Q: The target is a DUF6894 domain-containing protein from Devosia, possibly just one domain of it: MPRYFFHVRDGQYLPDLSGTLCESDEQARAQAISAASEMIVQLGARFFDLRGWQMRVEEEGGRPLFTLYFSGLIVAAE

The starting nanobody, numbered sequentially along its chain, is: QVQLVESGGGLVQAGGTLKLSCAASGSISRFNLLAWYRQAPGKQRELVASITSGGSTYYADSVKGRFTISKDNAENTLYLRMNSLKPEDTAVYYCKALELRGPRLYAYWGQGTQVTVSS

A: All structures and outcomes here come from computation, and none has been measured in an experiment.

Q: The first step is S53->V in the binder's CDR2, where the serine hydrogen-bonds to the target's D10. What happens?

A: The swap is predicted to impair binding severely, and it is dropped. The model cannot place the variant on the target with confidence. Valine has no hydroxyl and branches close to the backbone, so either the missing bond or crowding could be responsible.

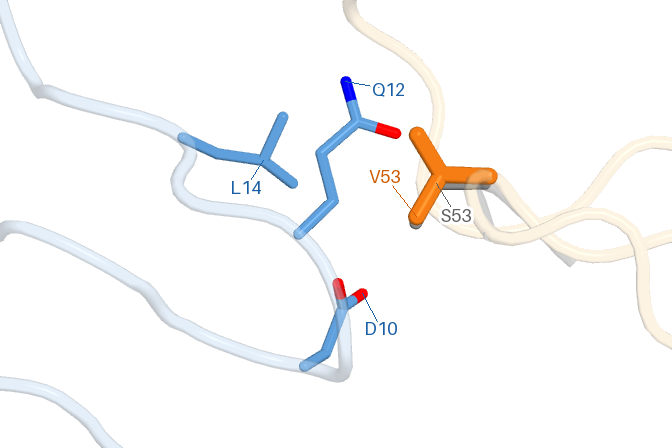
S53->V is overlaid on the earlier pose near target D10, Q12 and L14, with the old side chain gray, the new one orange and target residues blue. Only one of the repeated predictions is pictured each time, with dashes for its possible hydrogen bonds; the text follows the consensus of the predictions, so the two can differ.

Q: In CDR3, P103 packs against the target's F6, T20 and Q31. What does P103->N do?

A: It scores far below the starting design, and no reliable pose emerges. Proline stiffens a loop and offers a compact nonpolar ring, and the more flexible, polar asparagine probably supplies neither advantage.

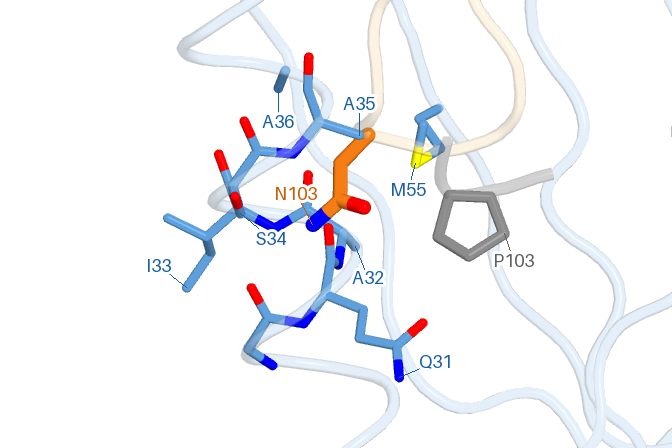
P103->N is overlaid on the earlier pose near target Q31, A35 and M55.

Q: L105, also in CDR3, rests on E38, M39 and Q42 of a target helix. How does L105->M fare?

A: It is expected to hurt, so leucine stays. Methionine still reaches the target's E38 and M39 but loses Q42, and binder L100 comes away from target W53. Leucine's branched shape may fit this helix surface better than a thin, flexible chain.

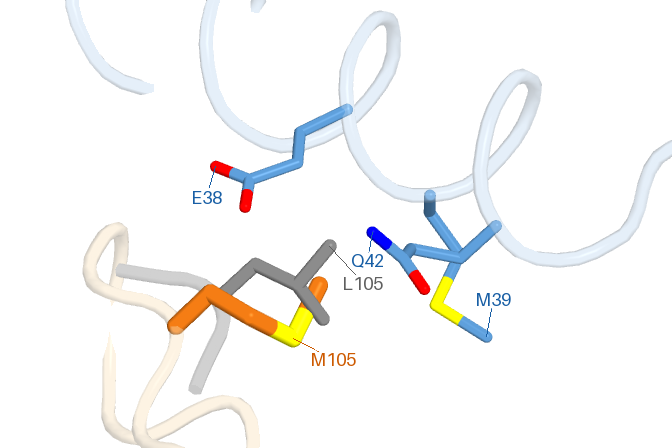
L105->M is shown with target E38, M39 and Q42.

Q: What about N32->I/G102->R? N32 in CDR1 lies against target M39, while G102 in CDR3 only grazes the target's F6, D16, T20 and M55.

A: The pair is far less likely to bind, by the model, and neither swap is kept. The pose is too uncertain to read contacts from. One swap removes a polar amide and the other adds a long, charged side chain, but this step cannot separate their effects.

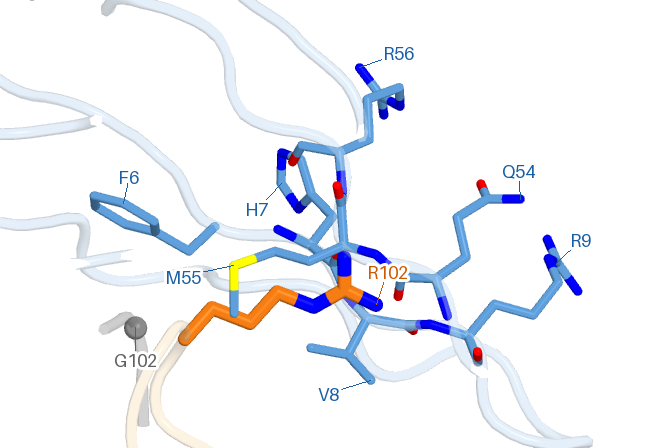
G102->R from this pair is overlaid on the earlier pose near target F6, V8 and M55.

Q: Back at binder P103, which sits against target F6, T20 and Q31, what comes of P103->Y?

A: It is predicted to bind much worse, again without a dependable pose. A large aromatic ring serves no better than asparagine, which suggests that the site depends on proline's compact shape or its hold on the backbone.

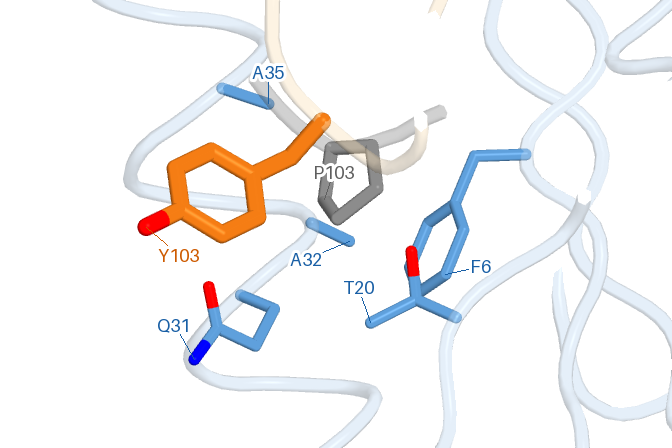
P103->Y is shown with target F6, T20, Q31 and A35.

Q: And G102->R alone, replacing the glycine that skims target F6, D16, T20 and M55?

A: This scores far below the starting design too, with no trustworthy placement. Arginine is thus enough to account for the earlier pair's result, leaving N32->I unresolved. The glycine's light contacts may mean there is no room for a side chain, or the loop may need its backbone freedom.

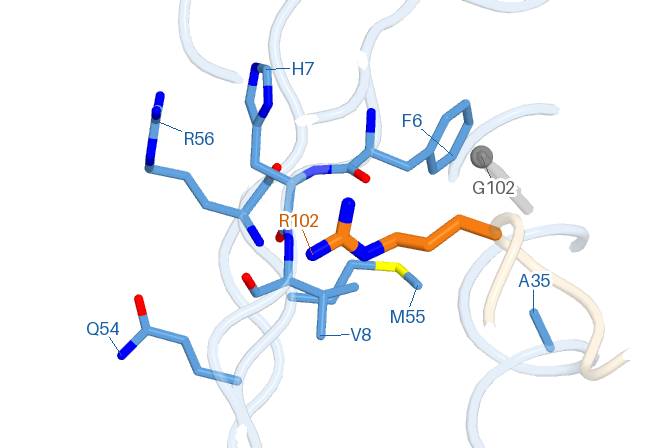
G102->R is overlaid on the earlier pose near target F6, V8, A35 and M55.

Q: R104 in CDR3 makes only a glancing contact with target A35. What is the effect of R104->L?

A: The swap is predicted to impair binding, and it is set aside. The variant's pose is uncertain, and the one faint contact does not explain the loss. A largely exposed position may simply suit a charged residue better than a greasy one.

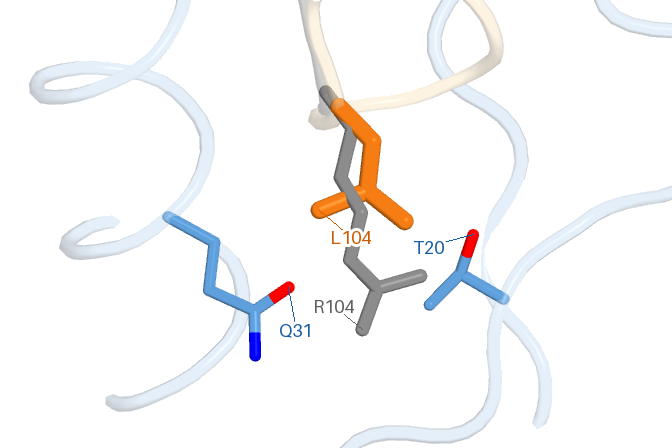
R104->L is shown with target T20 and Q31.

Q: S53->G removes the binder side chain that hydrogen-bonds to target D10. Where does that lead?

A: It is predicted to improve binding, and this variant becomes the working design. The glycine only brushes target Q12. Elsewhere, binder R30 now packs against target L14, while binder L100 loses its contact with target W53. The serine's bond is evidently dispensable, so valine's trouble was more likely bulk or backbone strain. Glycine may let CDR2 settle more comfortably beside this target loop.

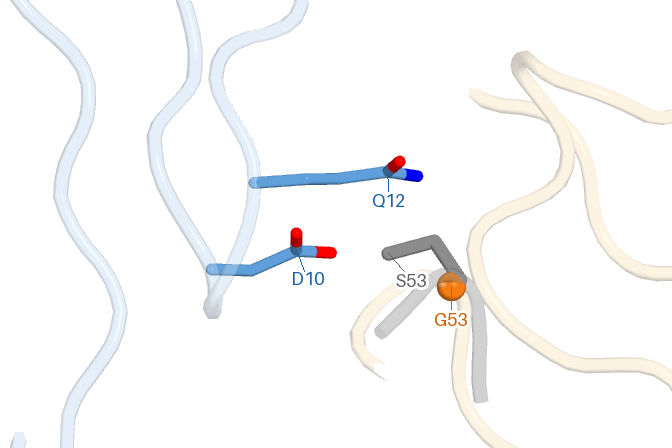
S53->G is shown with target D10 and Q12.

Q: Next is L33->V/T52->L. L33 in CDR1 packs against target L43, and T52 in CDR2 against target L50. How does the pair compare?

A: It scores above the working design, and both swaps are carried forward. The shorter V33 now hardly reaches target L43, while L52 lies against target R46. Binder S56 also gains hydrogen bonds to that arginine, involving both backbone and side chain. Leucine can plausibly cover the nonpolar stem of R46, though the credit cannot be divided between the two swaps.

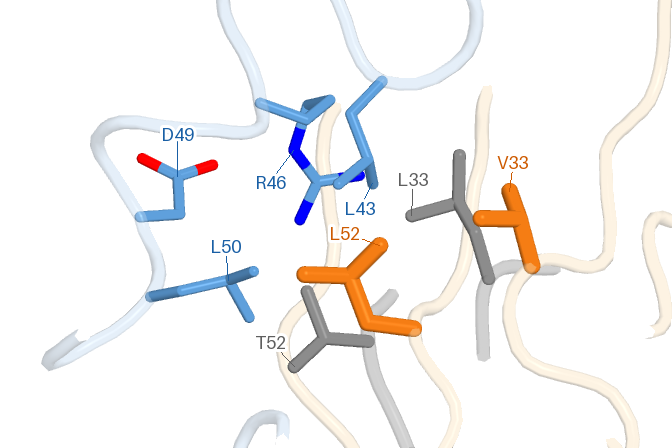
L33->V/T52->L is shown with target L43, R46, D49 and L50.

Q: In CDR2, the binder's S50 hydrogen-bonds to target R46, and G53 lightly touches target Q12. What does S50->Y/G53->E do?

A: The model makes it far less likely to bind and finds no convincing pose, so the working design stands. Tyrosine could crowd target R46, and glutamate could be too large or be repelled by target D10. Either might be the cause.

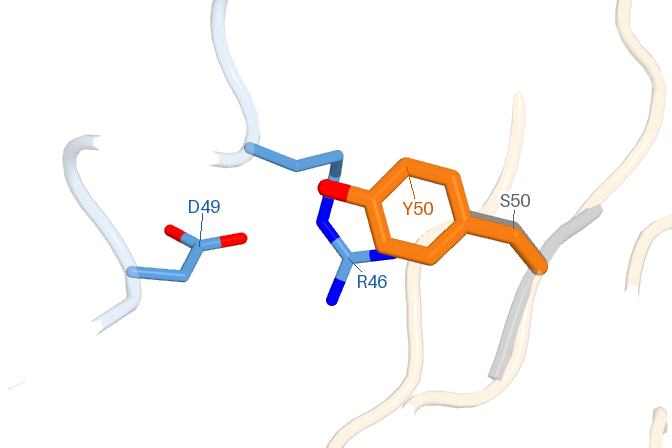
S50->Y from this pair is overlaid on the earlier pose near target R46 and D49.

Q: Binder L52 rests on target R46, and G102 is in faint contact with target F6, D16 and M55. What about L52->Q/G102->D?

A: Together they are expected to hurt a great deal, and the pose becomes unreliable. Glutamine makes a nonpolar contact polar, while aspartate puts a side chain and a negative charge near target D16. Both are plausible liabilities, and neither is isolated here.

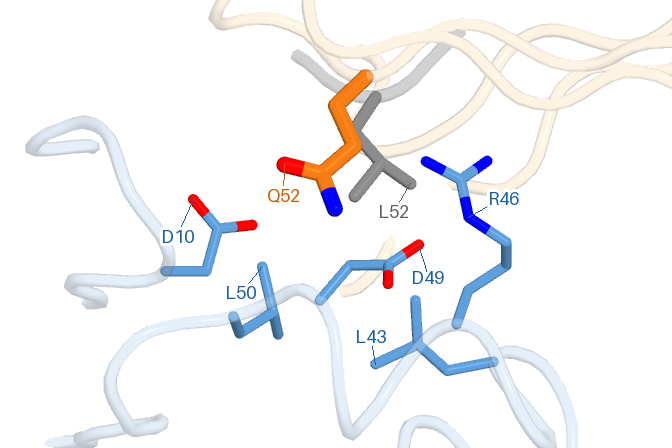
L52->Q from this pair is overlaid on the earlier pose near target L43, R46 and L50.

Q: How does L52->S do as a single swap at that contact with target R46?

A: It is predicted to bind far worse than the working design, with no clear pose. Serine is short and polar, so it probably leaves bare the surface that leucine covers.

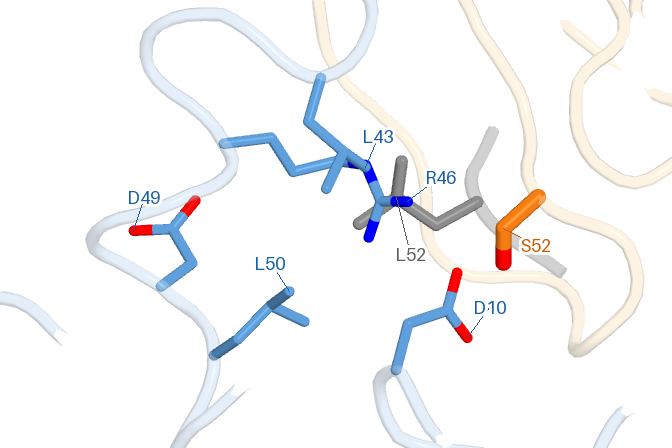
L52->S is shown with target L43, R46, D49 and L50.

Q: L52->T replaces the leucine on target R46 with the original threonine, keeping binder V33. What is the result?

A: It scores far below the working design and cannot be placed confidently either. Leucine therefore matters, at least with valine at binder position 33, probably for its nonpolar reach. It also seems unlikely that L33->V produced the earlier gain alone.

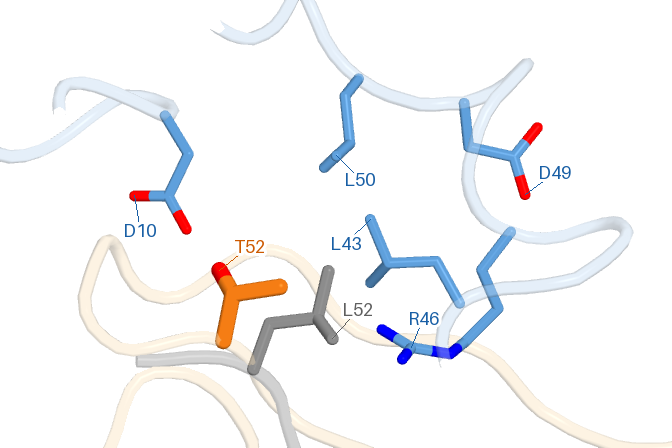
L52->T is shown with target L43, R46, D49 and L50.

Q: G54 in CDR2 only just meets target Q12. What happens with G54->Q?

A: The variant is more likely to bind, by the model, and takes over as the working design. Glutamine packs against the target's G11 and L50 and hydrogen-bonds to the backbone of its D49. Meanwhile, binder S50 and S56 lose their hydrogen bonds to target R46. A side chain long enough to span two target loops, with an amide to anchor it, seems to outweigh that loss.

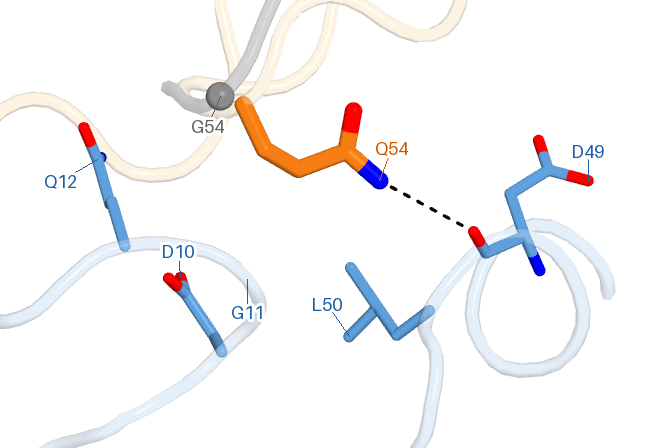
G54->Q is shown with target G11, Q12, D49 and L50.

Q: Y58 in CDR2 lies against target R46. How does Y58->Q turn out?

A: It is predicted to impair binding, so tyrosine remains. Glutamine still packs against the arginine, and binder S50 regains its hydrogen bond there. The likely loss is the aromatic ring, whose broad face suits arginine's flat, positively charged end.

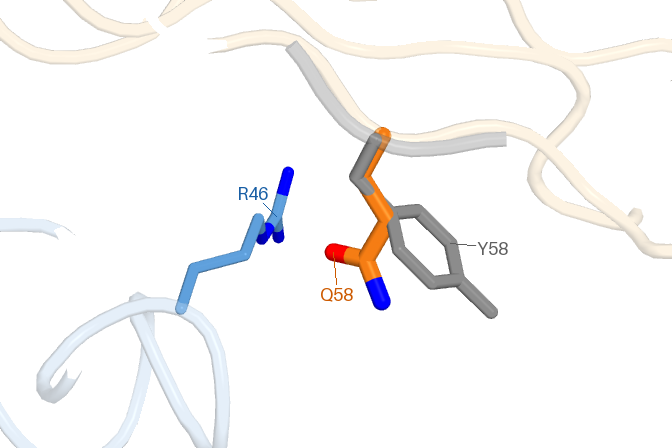
Y58->Q is shown with target R46.

Q: And Y58->E, at the same tyrosine on target R46?

A: It scores below the working design and is not kept. Glutamate packs against R46 and forms a salt bridge with it, and binder S50 and S56 recover their hydrogen bonds to it, but binder L52 loses contact with target L50. Exposed polar bonds must compete with water, so they may not repay the loss of the ring and that packing.

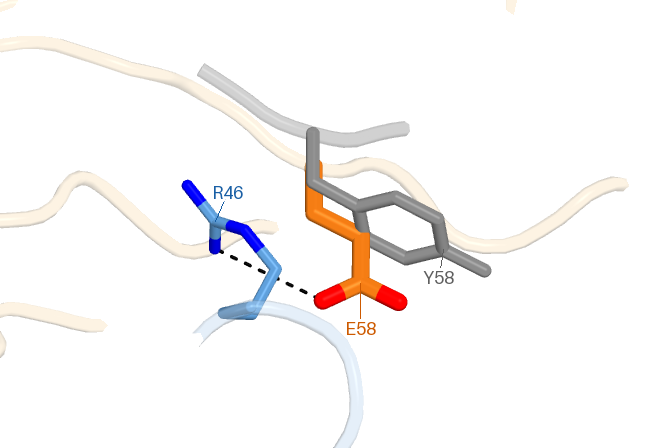
Y58->E is shown with target R46.

Q: Which design is best overall?

A: The one carrying L33->V/T52->L/S53->G/G54->Q, which is predicted to bind far better than the start and has a confidently modelled interface. Its sequence is: QVQLVESGGGLVQAGGTLKLSCAASGSISRFNVLAWYRQAPGKQRELVASILGQGSTYYADSVKGRFTISKDNAENTLYLRMNSLKPEDTAVYYCKALELRGPRLYAYWGQGTQVTVSS

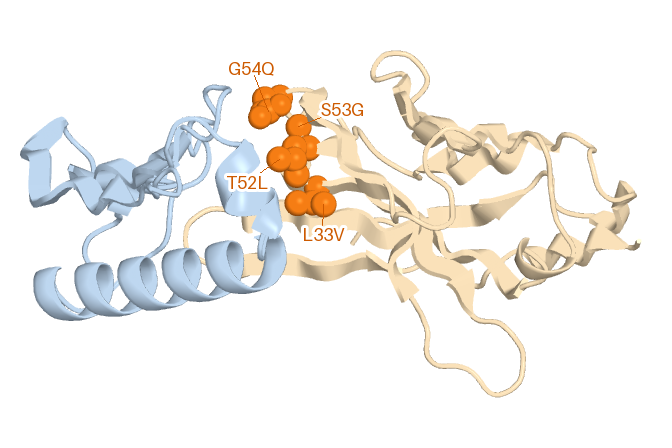
The final complex has the target in pale blue, the binder in pale orange and the side chains that differ from the start as orange spheres.

Q: What does this target want from a binder?

A: Around the target's R46, D49 and L50, the predictions favor close packing from CDR2: a nonpolar leucine at binder position 52, an aromatic tyrosine at 58, and a glutamine at 54 that reaches the target backbone. Glycine is preferred at binder position 53, beside the target loop containing D10 and Q12.

In CDR3, they favor keeping glycine at 102, proline at 103 against target F6, T20 and Q31, arginine at 104, and leucine at 105 on the helix bearing target E38, M39 and Q42. Other contacts in the final model are never tested by a single swap. Binder K96 and L98 meet target Q42, binder L100 meets target W53, binder R30 reaches target L14 and P15, and binder N32 engages target D10 and M39.

The predictions argue against bulk at binder positions 53 and 102, replacing the proline at 103, and small polar residues at 52. They also discourage trading the ring at 58 for polar bonds, since extra hydrogen bonds, and even a salt bridge to target R46, can accompany weaker predicted binding.